# Replacements at the interface of an antibody Fv and an HxlR-type helix-turn-helix protein

The surface covered by this antibody Fv was built from helices, loops and a short stretch of β-strand, with many arginines and several acidic side chains among its neutral residues. It belonged to an HTH hxlR-type domain-containing protein from Cuniculiplasma.

Target sequence: MMMNTVNKNQEICPIVETIKVIGGKWELTIIRYLSDRPMRFNELLRNAHGISSRTLSRILKILMEKGLVKRELISLQPVVVLYSLTESGSEIRPVIDALRKWGEKYITSGENTIY

Starting Fv: VH: QVQLQQSGAELVKPGASVKLSCKASGYSFTFFFMYWVKQRPGQGLEWIGEINPDTGVTNFNEKFKSKATLTVDKSSSTAYMQLSSLTSEDSAVYYCTRYPYDDYWGQGTLVTVSA VL: DIQMTQSPASLSVSVGETVTITCRASENIKNYLAWYQQKQGKSPQLLVYAASKLADGVPSRFSGSGSGTQYSLKINSLQSEDFGSYYCQHLYSGPLTFGGGTKLEIK

A model of the two together, with the target as the first chain:
């Protein structure tokens, strides 16, 4: 019989777990666009500079599986599908605003401009 | 401090073109969409279209698609709207605004089309 | 295109009164609605976003409500600085159209 080991040594860091979901190259950018309004796949694809359609599809699938994004069919003639944040996904907006303000002050301000 | 500074009033003849500018300061210019709004004297607001300053991608109200051209200059953090084939119907105040939910509008540019 | 029908077109009211302005969308806009105030000669200013959330610095006498196709802006205990024009705008899909506006005048 295998020895029964109680493994409670894992402390769950909410920031680390959040980074695992949204910390990739594109995830915050997509969430940021959707925090403003619903978008069609091709709107997201055009606006997320340099993303492939395969990568966008994979990211949207992961965000939907995590309950942060939803996909809705809103018309059949013509077929219109919109992606939007769920209620829980939309609660990330203050975090995005804080990241933007901090980044504007310390990362992308004139301190990082060659000019 | 976020500021959108628009170019000065224009008095132009029918059939001409005009190019309006909107200079952004105090934030990362390419992070936000910018959209343009028309307001005829004593009338309501009309959404003209939007541009993503990072990618140059535009979307238009169909009514304005052949009238307006939207561009940006990243190096000067300036958005432009060119209005072509001007008529008296184009006499209006034109606003630029950072999209959305942040309350930053330009002061407006008056365009007067007069023979 | 989603059409926004705003009513009334104008109101004549006194300081201290309560005002309700309504906005109807031609289709469900899922609370992607903003309200703006515009004083004469000035740029519009955001009052409410996401149908019911007050923009920063907006007095609590303003409130937004509604869902689906029907939305309202309410101004409790009107102040002298509240006179001007009010606009709704949807931020849902397609052209981001505005309502026709409501002019709020001193009685």
């Amino acid at each position: 019989m295998m020895m029964n080991t109680v493994n409670k040594n894992q402390e769950i860091c909410p920031i680390v777990e959040t980074i695992k979901v949204i910390g990739g190259k594109w995830e915050l950018t997509i969430i940021r666009y959707l925090s403003d309004r619903p978008m069609r796949f091709n709107e997201l694809l055009r606006n997320a500079h340099g993303i492939s359609s395969r990568t966008l599809s994979r990211i949207l699938k992961i965000l939907m599986e995590k309950g942060l994004v939803k996909r809705e069919l809103i018309s059949l003639q013509p077929v219109v599908v919109l992606y939007s944040l769920t209620e829980s996904g939309s609660e990330i907006r203050p975090v995005i605003d804080a990241l933007r303000k901090w980044g504007e002050k310390y990362i992308t301000s004139g301190e990082n401009t060659i000019y | 401090q976020v500021q959108l500074q628009q170019s000065g009033a224009e008095l132009v003849k029918p059939g001409a073109s005009v190019k309006l500018s909107c200079k952004a300061s105090g934030y990362s210019f390419t992070f936000f969409f910018m959209y343009w709004v028309k307001q005829r004297p004593g009338q309501g607001l009309e959404w003209i279209g939007e541009i993503n300053p990072d990618t140059g991608v535009t979307n238009f109200n169909e009514k304005f698609k052949s009238k307006a051209t939207l561009t940006v200059d990243k190096s000067s953090s300036t958005a432009y709207m060119q209005l072509s084939s001007l008529t008296s119907e184009d006499s209006a105040v034109y606003y630029c605004t950072r999209y959305p939910y942040d309350d930053y509008w330009g002061q407006g540019t008056l365009v007067t089309v007069s023979a | 295109d989603i059409q926004m029908t705003q009513s009334p077109a104008s109101l004549s009211v006194s300081v201290g009164e309560t005002v309700t302005i309504t906005c109807r969308a031609s289709e469900n806009i899922k609370n992607y609605l903003a309200w703006y105030q515009q004083k004469q000669g000035k740029s519009p200013q955001l009052l409410v976003y996401a149908a019911s959330k007050l923009a920063d610095g907006v007095p609590s006498r303003f409130s937004g409500s509604g869902s689906g196709t029907q939305y309202s802006l309410k101004i409790n205990s009107l102040q002298s600085e509240d006179f001007g024009s009010y606009y709704c705008q949807h931020l849902y899909s397609g052209p981001l159209t505005f309502g026709g506006g409501t002019k709020l005048e001193i009685k």

All structures were computed, and each replacement's effect was inferred from how a predictive model rated the interface, with nothing measured. Binder residues are marked HC (heavy chain) or LC (light chain), and numbering is sequential along each chain.

In the starting model, CDR-H1 lay against target R32, Y33, R100 and E104, while CDR-H2 reached target Y33, R37, R46, N47 and H49. CDR-H3 met target D36, R37, R93 and R100, and the light chain covered target R37, P38, E72 and L82. Each trial was compared with the baseline, the best design up to that point.

## Trial 1: HC D54S + LC L91Y

HC D54S + LC L91Y was predicted to strengthen binding and became the baseline. HC 54 stayed peripheral, grazing target Y33 instead of H49. LC 91 kept its faint contact with target R37 and P38 and extended it to D36. Elsewhere, HC Y101 gained a hydrogen bond to target R93. The benefit may have been indirect, and neither replacement could be credited alone.

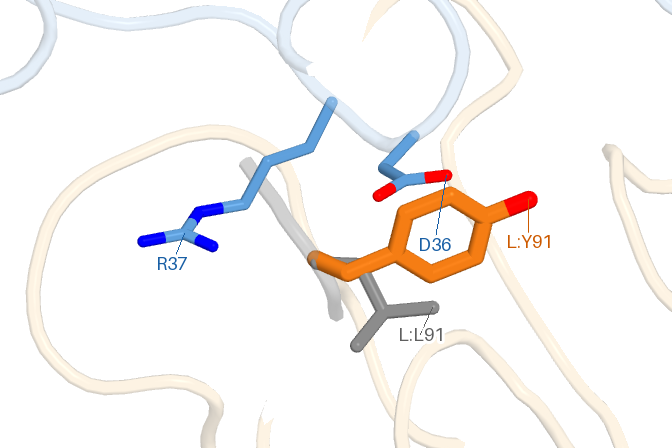
LC L91Y is shown beside target D36 and R37, with the old side chain gray, the new one orange and target residues blue. These views use one predicted model apiece and draw its polar contacts as dashes; a bond that most other predictions lack is treated as absent in the text.

## Trial 2: HC S28N

With HC S28N, predicted affinity decreased. The serine had rested against target E104, whereas the asparagine hardly made contact. The larger amide probably fitted this edge of the interface less well.

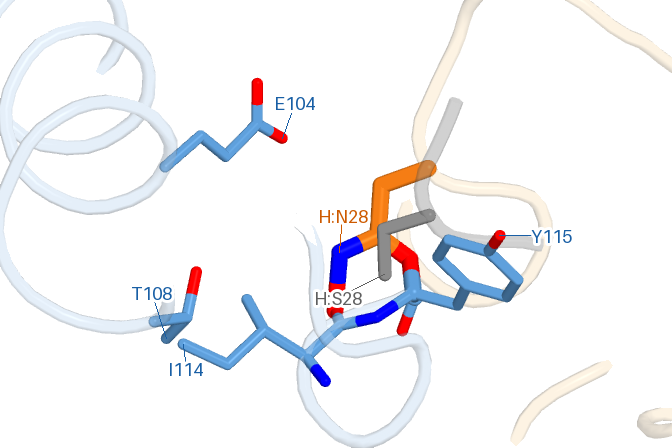
HC S28N is shown with target E104, T108, I114 and Y115.

## Trial 3: HC F32I + HC Y99D

HC F32I + HC Y99D underperformed by a wide margin in silico. In the baseline, HC F32 lay against target R100 and HC Y99 against target D36, but the variant could not be placed reliably. Removing a ring from beside an arginine and bringing a carboxylate up to an aspartate were both plausible costs.

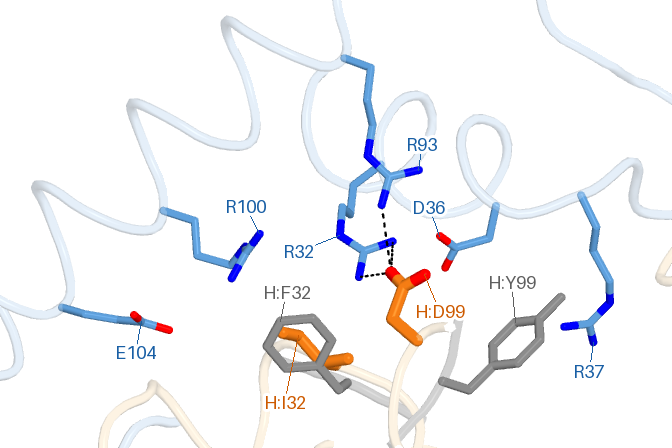
HC F32I + HC Y99D is shown among target R32, D36, R37, R93, R100 and E104.

## Trial 4: LC Y32R

LC Y32R was predicted to weaken binding greatly. The tyrosine had leaned on target P38, a common pairing of aromatic ring and proline. No dependable complex emerged with arginine, which presumably gave up that packing and brought positive charge near target R37.

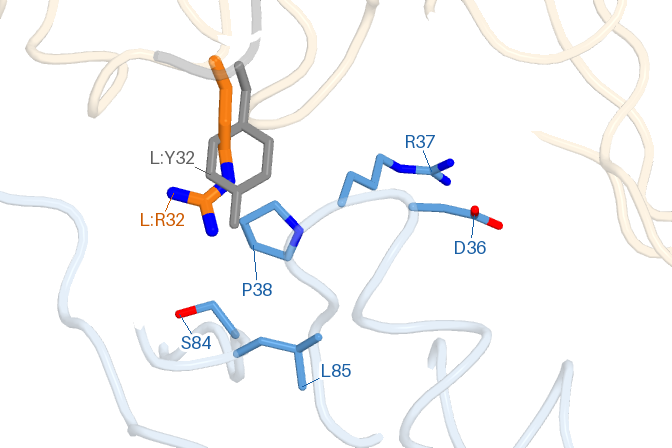
LC Y32R appears with target D36, R37, P38, S84 and L85.

## Trial 5: LC S93T

LC S93T left predicted affinity essentially unchanged and was not kept. The serine had only skimmed target I74 and L82, while threonine, with its extra methyl, settled against L82. HC T55 also gained contact with target H49, but HC Y101 lost its hydrogen bond to target R93, so the changes may have offset one another.

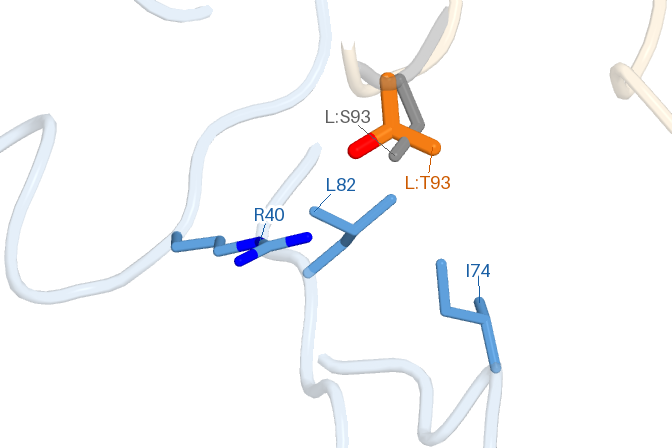
LC S93T is drawn with target R40, I74 and L82.

## Trial 6: HC F32L + HC N52Q + LC Y92D

Predicted affinity fell sharply with HC F32L + HC N52Q + LC Y92D. In the baseline, HC F32 contacted target R100, HC N52 hydrogen-bonded to target Y33 and N47, and LC Y92 covered target P38 and L82. The variant's placement was uncertain. A lost ring, an overlong amide or a charge on a nonpolar patch could each have contributed.

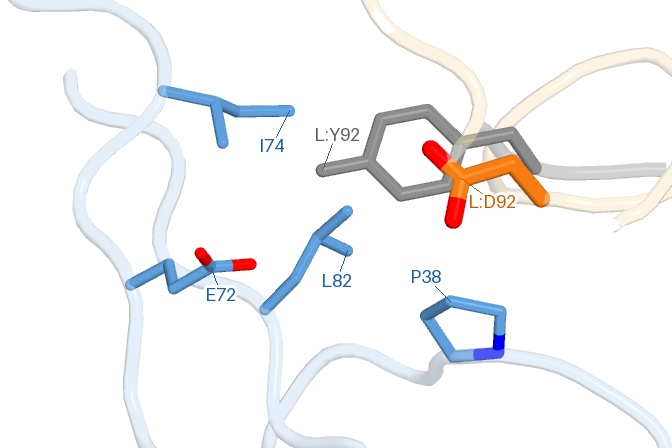
LC Y92D, laid onto the earlier design's pose, is shown with target P38, E72, I74 and L82.

## Trial 7: HC F31W + HC T55M + HC P100R

HC F31W + HC T55M + HC P100R roughly matched the baseline in silico and was not carried forward. The tryptophan kept the phenylalanine's contacts with target R32 and R100 and added I96, while HC 55 shifted from target N47 to H49. Where the proline had made no consistent contact, HC R100 formed a salt bridge with target D36 but also pressed against the like-charged target R93. LC Y91 closed on target R37, and HC N59 lost its hydrogen bond to target R46. Gains and costs apparently balanced.

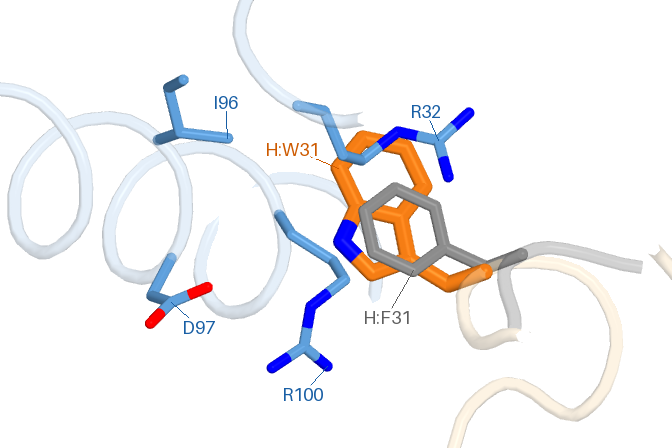
HC F31W is shown with target R32, I96, D97 and R100.

## Trial 8: LC K30L + LC A51T + LC Y91L

LC K30L + LC A51T + LC Y91L was predicted to weaken binding severely, and no reliable complex was obtained. LC K30 had formed a salt bridge with target E72, which leucine could not supply. LC A51 had lacked a consistent contact, and LC 91 merely returned to its starting residue. The lost charge pair was therefore the likeliest cause, although it was not isolated.

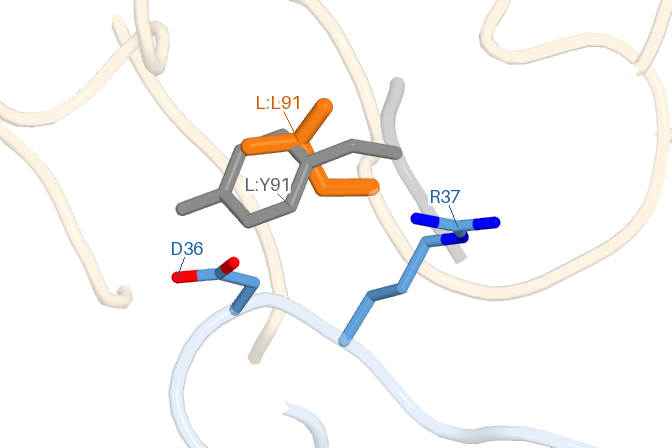
LC Y91L appears beside target D36 and R37.

## Trial 9: HC F33I + HC T55N + HC N59L

A large decrease in predicted affinity followed HC F33I + HC T55N + HC N59L. HC F33 had sat against target Y33 and M39, HC T55 against target N47, and HC N59 had hydrogen-bonded to target R46. With no trustworthy arrangement to inspect, loss of the ring or of the hydrogen bond remained only a likely explanation.

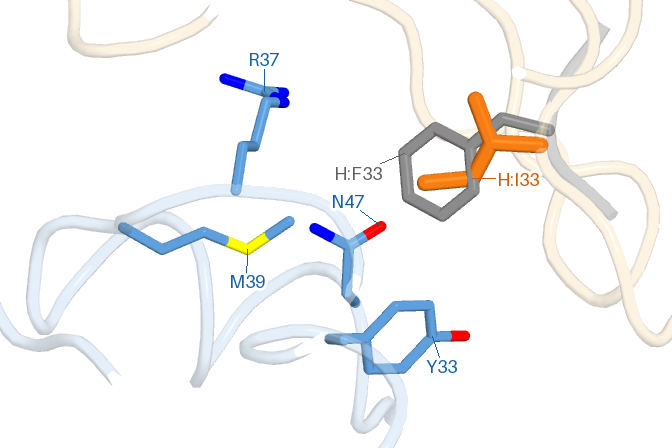
HC F33I is drawn with target Y33, R37, M39 and N47.

## Trial 10: HC N52E

HC N52E strongly underperformed in silico. The asparagine had hydrogen-bonded to target Y33 and N47, and the variant found no well-defined position. Glutamate is longer, charged and unable to donate a side-chain hydrogen bond, so it probably could not reproduce that geometry.

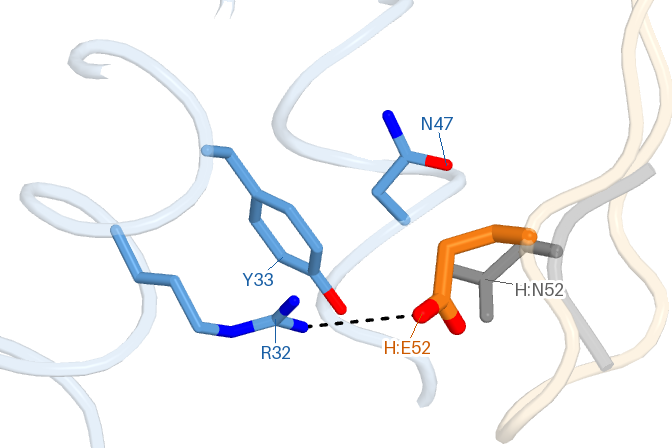
HC N52E is shown with target R32, Y33 and N47.

## Trial 11: HC Y27R + HC Y99D + LC Y91A

For HC Y27R + HC Y99D + LC Y91A, predicted affinity dropped steeply, and the binding mode was unresolved. HC Y27 had only brushed target E104, and LC Y91 had been similarly loose against target D36, R37 and P38. HC Y99 had lain directly on target D36. As in trial 3, repulsion between aspartates was a reasonable suspect, but other replacements came with it.

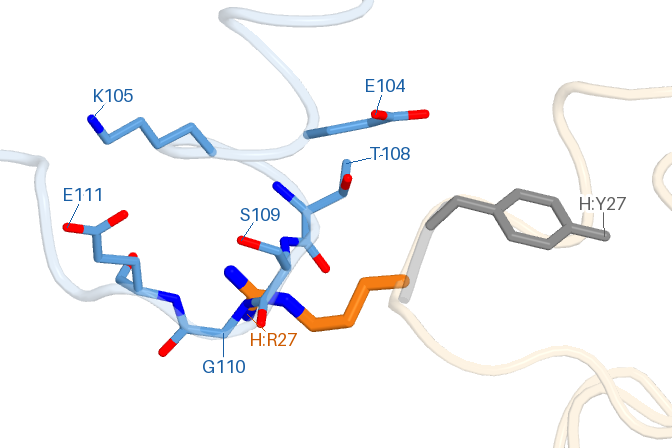
HC Y27R, laid onto the earlier design's pose, is shown with target E104, K105 and T108 through E111.

## Trial 12: HC F31Y + LC K30R + LC G94I

HC F31Y + LC K30R + LC G94I outperformed the baseline in silico and replaced it. HC Y31 preserved the backbone hydrogen bond to target R32 and the packing against target R32 and R100. LC R30 maintained the salt bridge to target E72. LC I94 reached target R37, where glycine had offered no lasting contact, although HC Y101 lost its hydrogen bond to target R93. The added packing may have helped, but the gain belonged to the set as a whole.

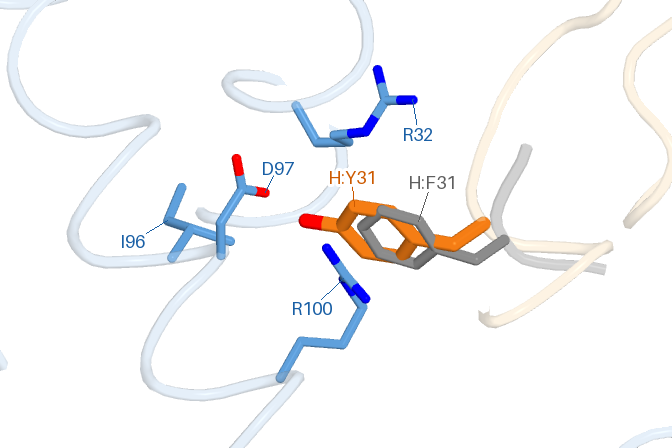
HC F31Y appears with target R32, I96, D97 and R100.

## Trial 13: HC N52V

HC N52V was predicted to weaken binding greatly. Valine still touched target Y33 and N47 but could not hydrogen-bond to them, and HC T55 lost contact with target N47. New hydrogen bonds from HC N59 to target N47 and HC Y101 to target R93 did not compensate, nor did separation of HC E50 from the like-charged target E43. Together with the glutamate result, this suggested that the site needed a short, neutral amide.

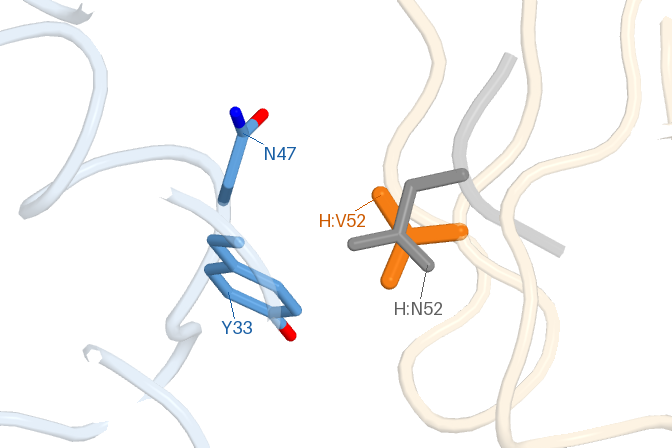
HC N52V is shown beside target Y33 and N47.

## Trial 14: LC Y92F

Predicted affinity increased with LC Y92F, which joined the baseline. Both rings lay against target P38, I74 and L82, so the contacts alone did not explain the gain. This nonpolar patch may simply have preferred a ring without a hydroxyl.

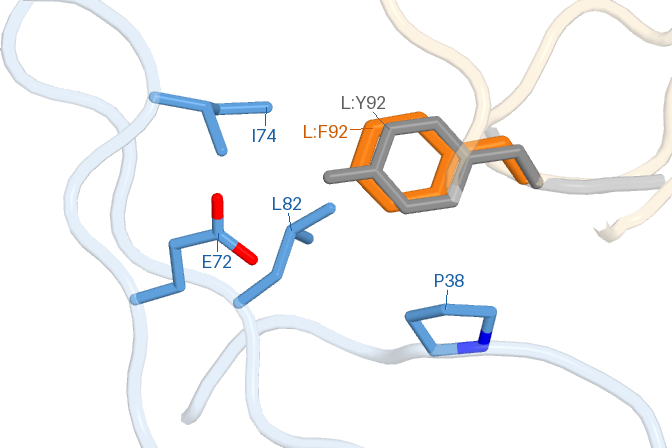
LC Y92F is drawn with target P38, E72, I74 and L82.

## Trial 15: HC F32Y + HC T55N

HC F32Y + HC T55N underperformed in silico. HC Y32 stayed against target R100 and added a hydrogen bond to it. HC 55 exchanged packing against target N47 for hydrogen bonds to the backbone of target R46 and N47, and HC Y101 bonded to the backbone of target S35. However, LC I94 came away from target R37. The new polar contacts perhaps failed to repay that loss and the cost of shedding water.

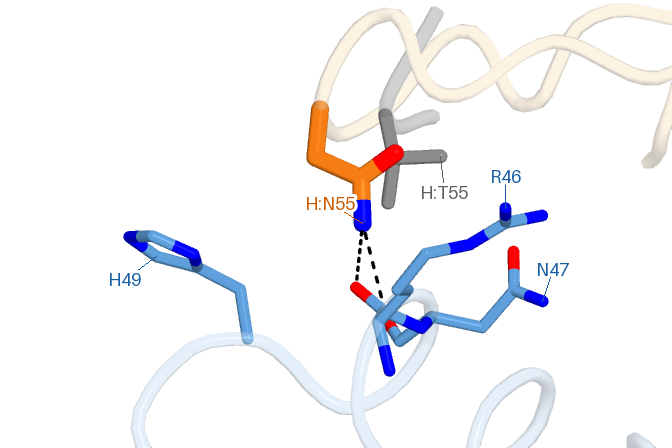
HC T55N is shown with target R46, N47 and H49.

## Trial 16: HC T55N + HC Y99S + LC S93T

HC T55N + HC Y99S + LC S93T made little difference to predicted affinity, and the baseline stood. HC N55 again traded packing for bonds to the backbone of target R46 and N47, and LC 93 came into light contact with target I74 and L82. HC S99 only grazed target D36, giving up the tyrosine's packing against target D36 and R37 and its hydrogen bond to R37. That ring thus seemed dispensable, at least in this combination.

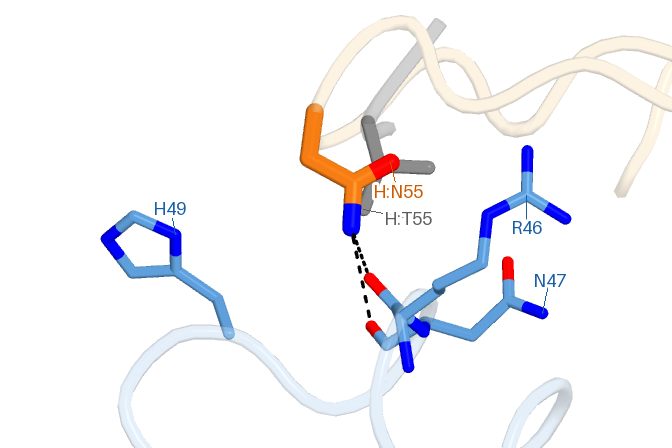
HC T55N appears beside target R46, N47 and H49.

## The final design: HC F31Y + HC D54S + LC K30R + LC L91Y + LC Y92F + LC G94I

The best design combined the replacements from trials 1, 12 and 14. It far outperformed the starting Fv in silico, and its interface was modelled with confidence.

Final Fv: VH: QVQLQQSGAELVKPGASVKLSCKASGYSFTYFFMYWVKQRPGQGLEWIGEINPSTGVTNFNEKFKSKATLTVDKSSSTAYMQLSSLTSEDSAVYYCTRYPYDDYWGQGTLVTVSA VL: DIQMTQSPASLSVSVGETVTITCRASENIRNYLAWYQQKQGKSPQLLVYAASKLADGVPSRFSGSGSGTQYSLKINSLQSEDFGSYYCQHYFSIPLTFGGGTKLEIK

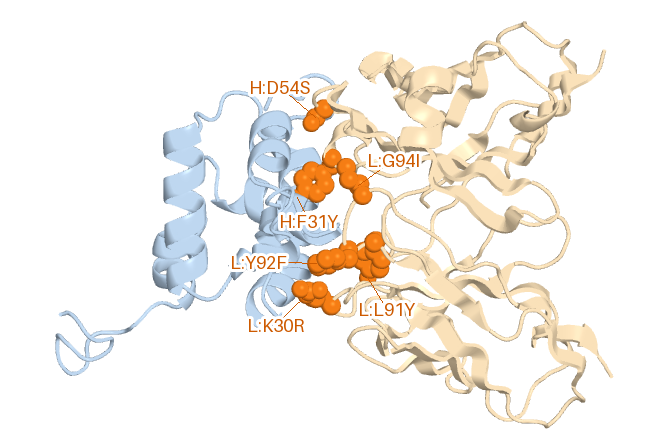
The whole final complex is shown with the target pale blue, the binder pale orange and side chains that differ from the start as orange spheres.

## What the target wanted from a binder

The predictions most clearly favored asparagine at HC 52, hydrogen-bonded to target Y33 and N47, and tyrosine at LC 32, against target P38. They also preferred phenylalanine at LC 92 on the patch of target P38, I74 and L82, and a small serine at HC 28 beside target E104.

Less directly, combined replacements supported a positive charge at LC 30 for target E72 and isoleucine at LC 94 against target R37. They also pointed to keeping phenylalanine at HC 32 and HC 33, against target R100 and Y33 respectively, and a hydrogen-bonding residue at HC 59 for target R46. HC 31 accommodated each aromatic side chain tried.

The predictions disfavored glutamate or valine at HC 52, arginine at LC 32, and combinations placing aspartate at HC 99 or LC 92. Extra hydrogen bonds or salt bridges did not reliably raise predicted affinity, particularly when existing contacts were lost.